A lysine on a helix lies at the heart of this site on a bacterial cysteine-rich domain-containing protein, and our binder, a nanobody, begins with its loops gathered around it. Every structure and every effect on binding here is computed by a predictive model, not measured.

Target: MKTKTKRVFIPGCSLSSYSPELVGKVIDYLQNKLPGTGAILKCCGKPTKALGQYDEFKKRYAGLQEEIDALGADEIIVACQSCYLTMSASSPDQKVISLWELMPKIGMPEGTVGKAKDSDITFGVHDSCSTRDREDIHAGIRWIIDQLGYNTEEPPHTKENTRCCGFGGMVVPANPDLAQQIMEKRTAEFETDYLVTYCAACRASMIKGGKKAVHILNLIFGDVWTTESDFPGLEGSVASWVNRYKTKKKIQEVLS

Starting nanobody: EVQLQESGGGLVQAGGSLRLSCAASGRTFDLAIMGWFRQAPGKEREFVAEIFLATGLTYYADSVKGRFTISRDNAKNTVYLQMNSLKPEDTAVYYCAANSFFSSRYSYWGQGTQVTVSS

Predicted structure:
């Protein structure tokens, strides 16, 4: 029976929609490395804020802040840079840290170091444009992939010089043909067919751009990826809703 | 809190070697990173090297890459800086520093140890 926890993981809507199982594995990992870590399944409200709906954003964020306060949490771990920025600005009494800068500090999950040393894949690394000023995240991501043992390719526009994946802002709903062109232009920078991302929305964009893209959490947790692996495609709207529900149940299971 | 104690400084001829030590005591459970900074007279304090205590990941300033090596002994809560091929421009007070898991800044500092490299 849990009443308080000083530290929480907030997976965000995109990761929760993508994979309940990966969210569960991240929680297990964090509880192993940092005992007492909890989780909250709520969106930070970034899409609502980005649309200029500030009153609705404030209402949504107040619900999230209420859960943070009820747990007594001082420390927030996020996997998404958009959530990092939104929560750092809106929850100034909490310390917010990206999972990607945290992992080099606490170490890899057990049994993962070197697991991919014999893999025949070279992964192209797509850096999210929201991370352009985060050298520590860029370094953390590359450290993780190296620890796993995968080979990597850097595109011409990388790290602080990365290019947009085509998902951001209102481009997808406002001009879907332009969004598709941006996605294809970005994926064309890579020689390899295989991409790794650390944003679920960027994963979706790279797949729409014609590449076999995975989330870095797929590399960390699960079987070793090879050119023979069955790369998953995009989830539909119904599957995304079901995944958010499964993620809520998974969080309740892991924290019970 | 955490106390940091440097040792191993001294006078050495150019081309020589020194090994600095920094022992951490007190509440060391929350330490994630330890490192070395240096300050020459009239100059700003500058980063030298750091090591992530749990993973062994290291970073070096460009001016010392290939010459200096940072290492740790977690059982002793101690980090070391092996300084080889020393140059007169390495002359400075060397400070040990430490950072916690959830801090973006080095929160703990030693008193410093003098390194002097004669030409």
């Amino acid at each position: 029976m849990k009443t308080k926890t000083k530290r929480v993981f907030i997976p965000g809507c995109s990761l929760s929609s993508y994979s309940p199982e990966l969210v569960g594995k991240v929680i297990d990992y964090l509880q192993n490395k940092l005992p007492g870590t909890g989780a909250i399944l709520k969106c930070c409200g970034k899409p609502t804020k980005a649309l200029g709906q500030y009153d609705e954003f404030k209402k949504r964020y107040a619900g999230l802040q209420e859960e943070i306060d009820a747990l007594g949490a001082d420390e927030i771990i996020v996997a998404c840079q958009s959530c990092y920025l939104t929560m750092s600005a809106s929850s100034p009494d909490q310390k917010v840290i990206s999972l990607w800068e945290l992992m080099p500090k606490i170490g890899m999950p057990e049994g993962t170091v070197g697991k991919a040393k014999d893999s025949d894949i070279t992964f192209g690394v797509h850096d999210s444009c929201s991370t352009r000023d985060r050298e520590d995240i860029h370094a953390g991501i590359r450290w993780i992939i190296d620890q796993l043992g995968y080979n990597t390719e850097e595109p011409p526009h990388t790290k602080e010089n990365t290019r947009c994946c085509g998902f951001g802002g209102m481009v997808v709903p406002a001009n879907p043909d332009l969004a598709q062109q941006i996605m294809e232009k970005r994926t064309a920078e890579f020689e390899t067919d295989y991409l790794v991302t650390y944003c679920a929305a960027c994963r979706a964009s790279m797949i729409k751009g014609g590449k076999k893209a995975v989330h870095i959490l797929n590399l960390i947790f699960g079987d070793v990826w090879t050119t023979e692996s069955d790369f998953p495609g995009l989830e539909g709207s119904v599957a995304s809703w079901v995944n958010r529900y499964k993620t809520k149940k998974k969080i309740q299971e892991v924290l019970s | 809190e955490v106390q940091l104690q440097e040792s191993g400084g001294g006078l050495v001829q150019a081309g020589g070697s020194l090994r600095l030590s920094c022992a951490a005591s007190g509440r060391t459970f929350d330490l994630a990173i330890m490192g070395w900074f240096r300050q020459a007279p009239g100059k700003e304090r500058e980063f030298v090297a750091e090591i992530f205590l749990a993973t062994g990941l290291t970073y070096y300033a460009d001016s010392v890459k290939g010459r200096f090596t940072i290492s740790r002994d977690n059982a002793k809560n101690t980090v070391y800086l092996q300084m080889n091929s020393l140059k007169p421009e390495d002359t400075a007070v060397y400070y040990c520093a430490a950072n916690s898991f959830f801090s973006s800044r080095y929160s703990y500092w030693g008193q410093g140890t003098q390194v002097t490299v004669s030409s």

Numbering is sequential along each chain, not an antibody scheme. That lysine is target K105, touched by binder A32 and I33 in CDR1, F52 in CDR2 and F101 in CDR3. Substitutions are always in the binder, and each variant is made from and compared with the template, the best design so far.

F52G removes a ring resting on target P104 and K105, while T55R replaces a threonine that touches target P104 and W143 and hydrogen-bonds to the P104 backbone. How does this variant fare?

Prediction: It fares worse, with no reliable pose. Losing the ring or crowding a nonpolar patch with arginine could be responsible.

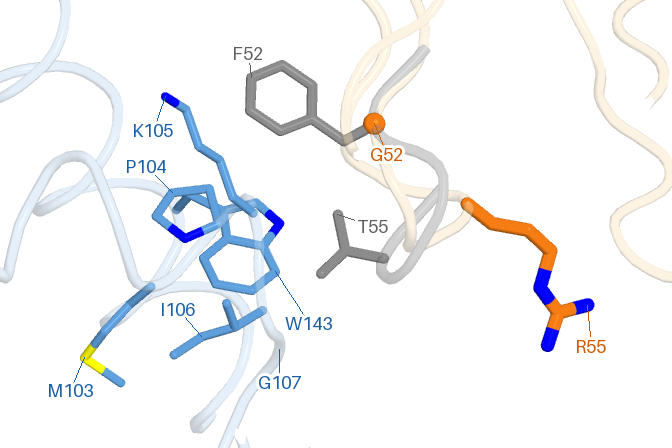
T55R and F52G overlaid on the template's pose near target P104, K105 and W143, with old side chains gray, new ones orange and target residues blue. Throughout, dashed lines are the polar contacts of just the one model drawn; only those that persist from model to model count as bonds in the text.

A54K lengthens a CDR2 residue lying against target I106, and Y59R replaces a tyrosine that only grazes target A139. How would you characterise the outcome?

Prediction: Improved binding, and this becomes the template. K54 still meets I106, while R59 rests on A139 and forms a salt bridge with target E135. The charge pair is a plausible cause, though neither substitution is tested alone.

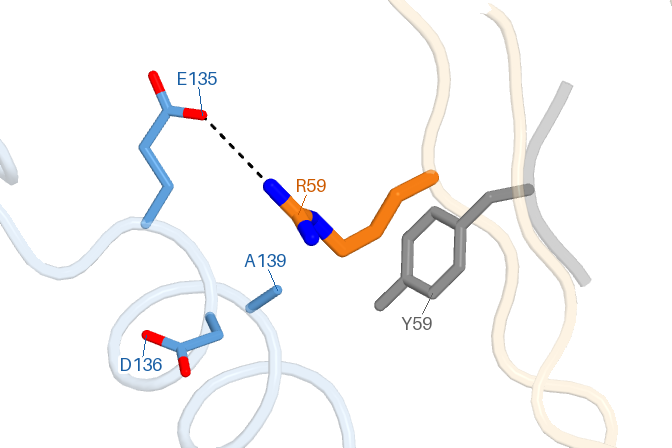
Y59R beside target E135, D136 and A139.

K54E reverses the charge beside target I106, and T55Y puts a ring where threonine meets target P104 and W143. True or false: affinity rises?

Prediction: False; it falls sharply, and the model cannot place the binder confidently. Tyrosine may be too bulky, or the acid unwelcome.

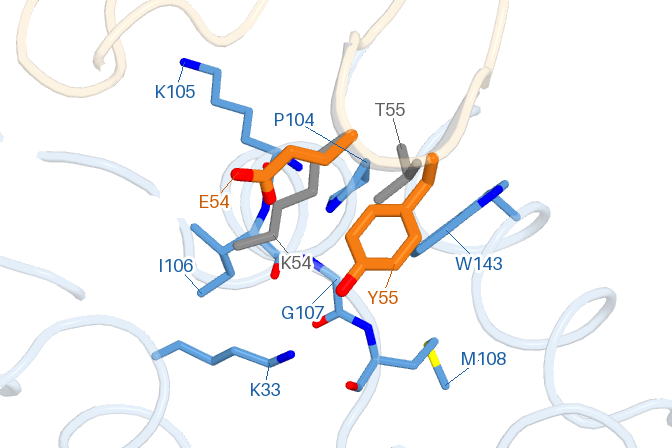
T55Y and K54E on the template's pose, near target P104, I106 and W143.

L57I reshapes a CDR2 leucine lying on target P104 and W143. S103K replaces a CDR3 serine whose backbone hydrogen-bonds to target K105. Does binding get better or worse?

Prediction: Much worse, most likely, with no dependable pose. A lysine near K105 could be repelled, and isoleucine's earlier branch may fit poorly.

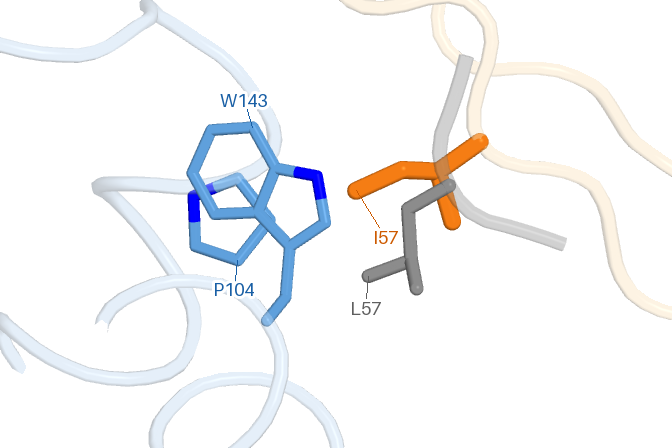
L57I beside target P104 and W143.

S100F enlarges a CDR3 serine that just brushes target K105, and S103K again alters the serine bonded to it. Is this the better binder?

Prediction: No, far worse, and its placement is uncertain. Two large side chains may distort this stretch of loop.

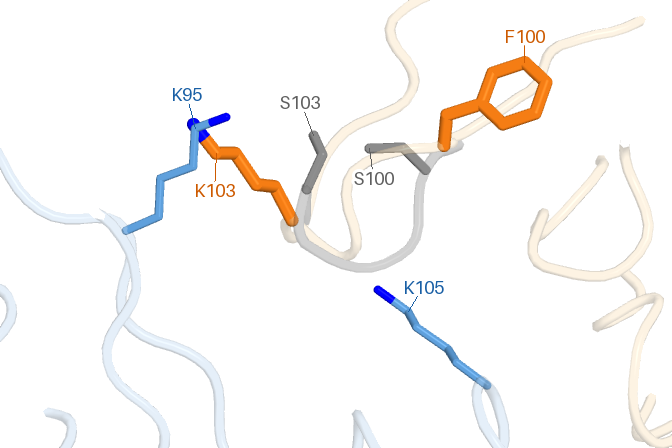
S103K and S100F on the template's pose, near target K95 and K105.

S100L and S103G change the same two serines beside target K105, enlarging one and stripping the other. How does this pair compare with the template?

Prediction: It fares far worse, without a convincing pose. No charge is added this time, which suggests that loop shape matters.

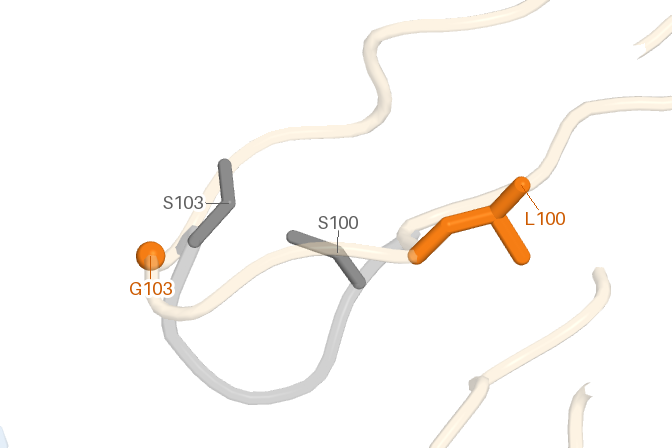
S103G and S100L on the template's pose, with no target residue near enough to draw.

F52G removes the ring on target P104 and K105. F101L replaces one that touches target K105 and I106, at a position whose backbone bonds to K105. What is the binding outcome?

Prediction: Severely impaired binding, with no settled pose. Both variants carrying G52 lose, hinting that this position needs bulk.

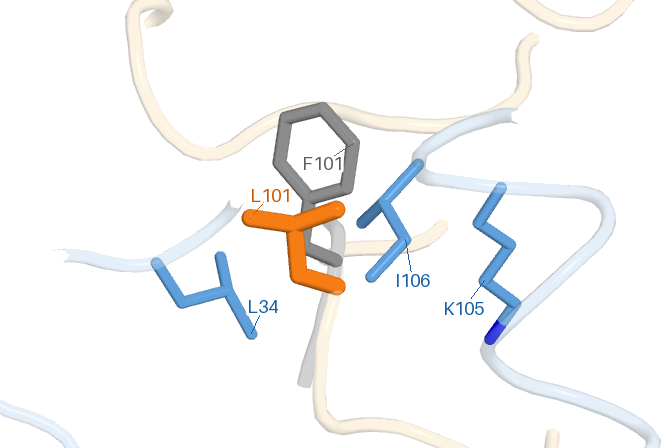
F101L among target L34, K105 and I106.

T55I and L57N change both residues covering target P104 and W143, removing the hydroxyl that bonds to the P104 backbone. True or false: this boosts affinity?

Prediction: False; it goes down, and no pose is trustworthy. Polar asparagine probably suits these rings poorly, and isoleucine may be too large.

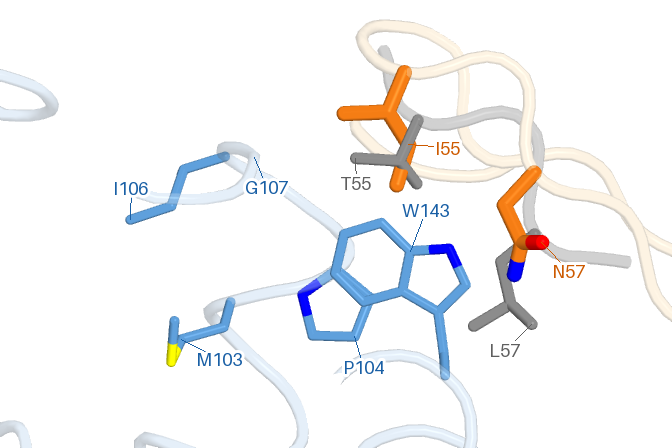
T55I and L57N near target P104 and W143.

L31I alters a CDR1 residue with no consistent target contact. T55V swaps the hydroxyl bonded to target P104 for a methyl. Will binding be worse or better?

Prediction: Better, most likely, and both substitutions enter the template. I31 still makes no lasting contact, while V55 touches P104 and W143 without the hydrogen bond. That bond seems dispensable, and a threonine-sized, nonpolar group may suit the patch, though I31 could contribute indirectly.

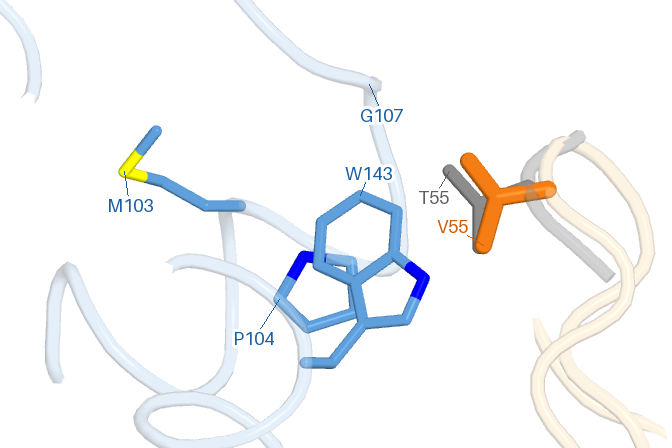
T55V beside target M103, P104, G107 and W143.

F101S removes the ring against target K105 and I106, and S104N replaces a CDR3 serine hydrogen-bonded to target E101. Does this make a better binder?

Prediction: No, a much worse one. S101 keeps only the backbone bond to K105, and N104 bonds to target Y84 instead of E101. Losing the bond to the acid may be costly, though the two changes cannot be separated.

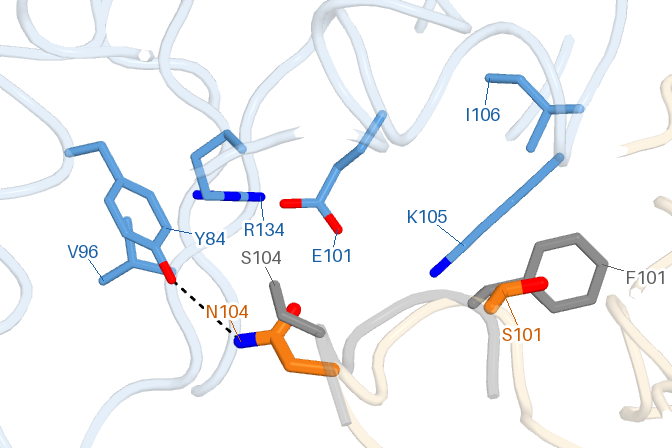
F101S and S104N near target Y84, E101, K105 and I106.

S100R changes a serine whose backbone now bonds to target K105, and S104L removes the hydroxyl bonded to target E101. How does the variant fare?

Prediction: It fares far worse, and the model finds no clear pose. Leucine's side chain cannot hydrogen-bond, and arginine adds bulk and like charge near K105.

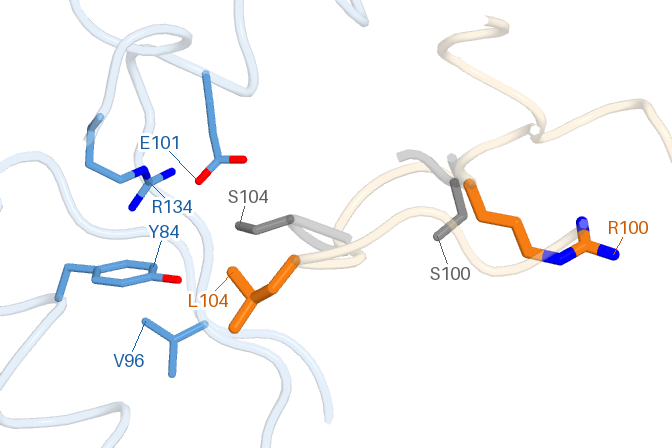
S104L and S100R on the template's pose, near target Y84, E101 and R134.

R59Y restores tyrosine where arginine touches target A139 and pairs with target E135. S104Q lengthens the partner of target E101. What happens to binding?

Prediction: It is greatly impaired, with the pose left in doubt. Tyrosine cannot form the salt bridge, and glutamine may be too long to replace serine.

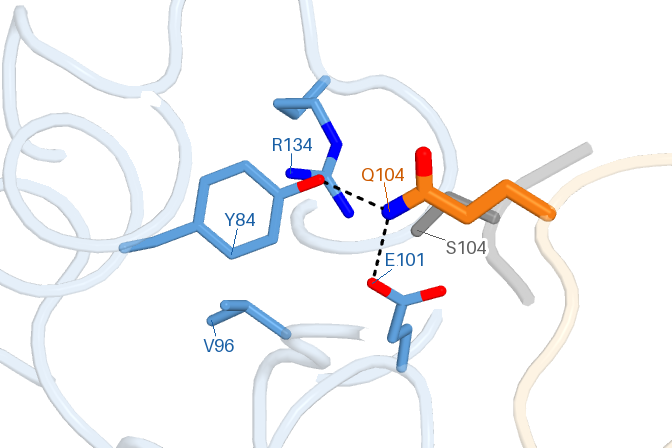
S104Q near target Y84, V96, E101 and R134.

F52Y adds a hydroxyl to the ring on target P104 and K105, and V55P replaces the valine on target P104 and W143. True or false: affinity goes up?

Prediction: False; it goes down. Y52 keeps both contacts, but P55 touches only W143, and binder L57 also loses P104. Binder K54 is no longer close to the like-charged target K33, yet this brings no net gain. Proline may be bending CDR2 away from P104.

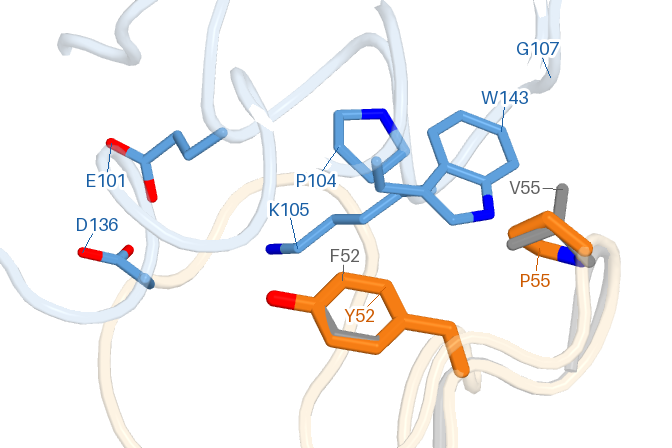
F52Y and V55P near target P104, K105 and W143.

L57I again reshapes the leucine on target P104 and W143, while S104A deletes the hydroxyl bonded to target E101. Is binding better or worse?

Prediction: Far worse, most likely, with no secure pose. Alanine adds no bulk, so the hydroxyl itself may matter, although I57 also appears in an earlier loss.

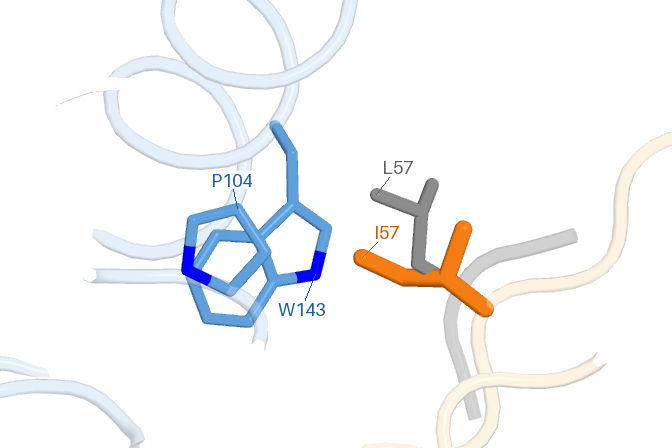
L57I next to target P104 and W143.

F52D puts an acid in place of the ring on target P104 and K105. F102G removes a CDR3 ring nestled among target R7, L34, E75, I77, I97 and L102. Is this variant the stronger binder?

Prediction: No, far weaker, and it cannot be placed reliably. Glycine would leave a largely hydrophobic pocket empty, and any attraction between D52 and K105 apparently fails to compensate.

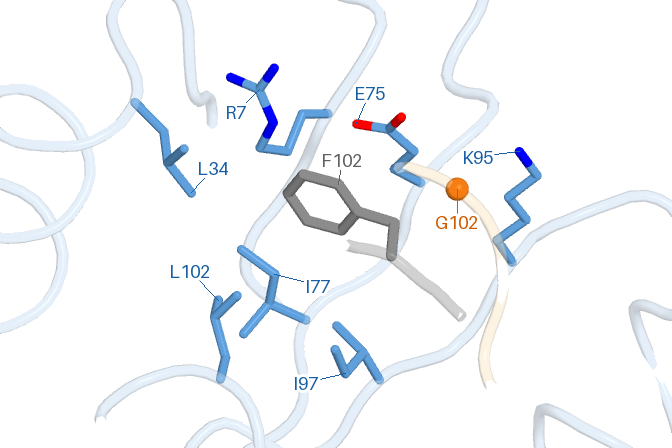
F102G on the template's pose, among target R7, L34, E75, I77, I97 and L102.

F52Y again modifies the ring on target P104 and K105, and F101I replaces the ring on target K105 and I106. How does this combination fare?

Prediction: It fares better and becomes the template. Y52 keeps its contacts, I101 retains only the backbone bond to K105, and binder F102 loses touch with target L102. These contacts do not explain the gain. They do suggest that the ring at 101 is expendable, and Y52's presence here points to proline as the earlier problem.

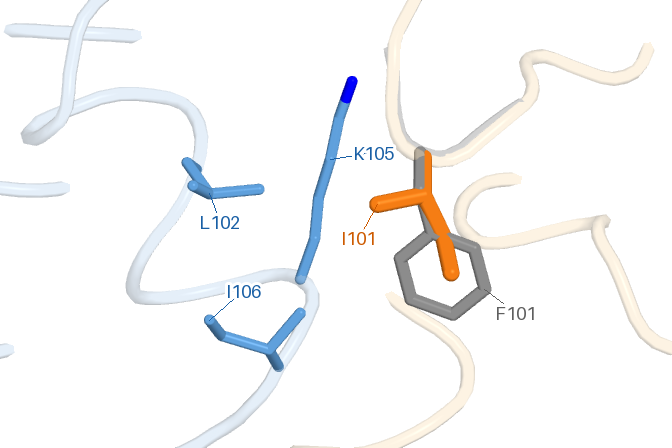
F101I near target L102, K105 and I106.

Y52V shrinks the ring on target P104 and K105, and K54A shortens the side chain on target I106. What is the outcome for binding?

Prediction: Heavily impaired binding, with no credible pose. Alanine at 54 reaches I106 in the starting design, so the missing ring is the likelier cause.

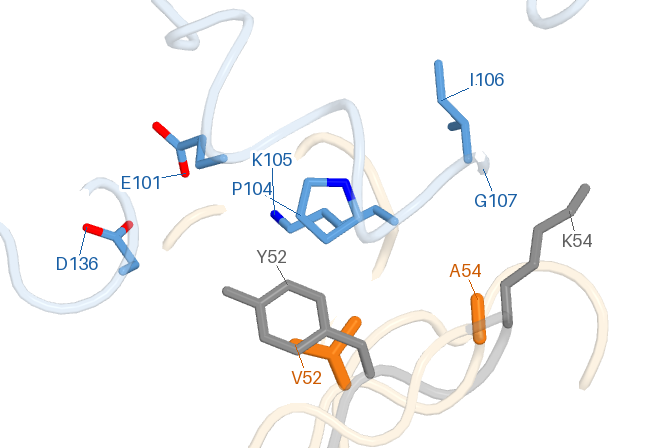
Y52V and K54A on the template's pose, near target P104, K105 and I106.

The best design overall carries L31I, F52Y, A54K, T55V, Y59R and F101I. It is predicted to bind far better than the start, with a confidently modelled interface.

Final nanobody: EVQLQESGGGLVQAGGSLRLSCAASGRTFDIAIMGWFRQAPGKEREFVAEIYLKVGLTRYADSVKGRFTISRDNAKNTVYLQMNSLKPEDTAVYYCAANSIFSSRYSYWGQGTQVTVSS

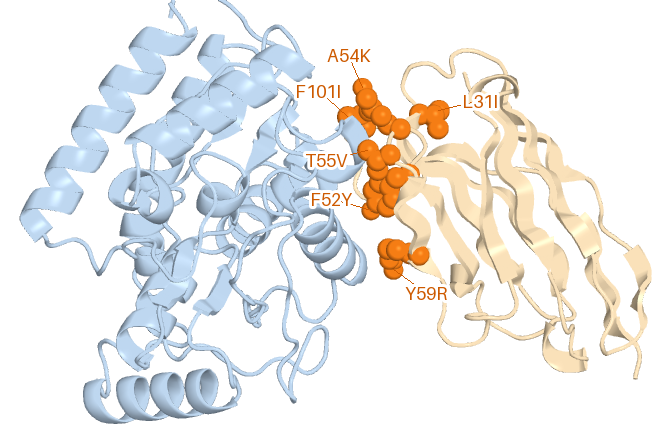
The final complex, target pale blue and binder pale orange, with side chains that differ from the start as orange spheres.

What does this target want? Since substitutions always come in pairs, preferences at single positions remain inferences. In the binder's CDR2, the predictions favor an aromatic ring at 52 against target P104 and K105, and a compact valine at 55 with leucine at 57 over target P104 and W143. They also favor lysine at 54 along target I106 and arginine at 59 to pair with target E135.

In CDR3, they favor a loop that holds target K105 through the backbone of binder residues 100, 101 and 103, with serines flanking and isoleucine acceptable at 101. Binder F102 fills the pocket around target L34, I77 and I97, and binder S104 offers a small hydroxyl to target E101. The predictions argue against removing the rings at 52 or 102, putting larger residues or proline at 55, and replacing L57 or the serines at 100, 103 and 104.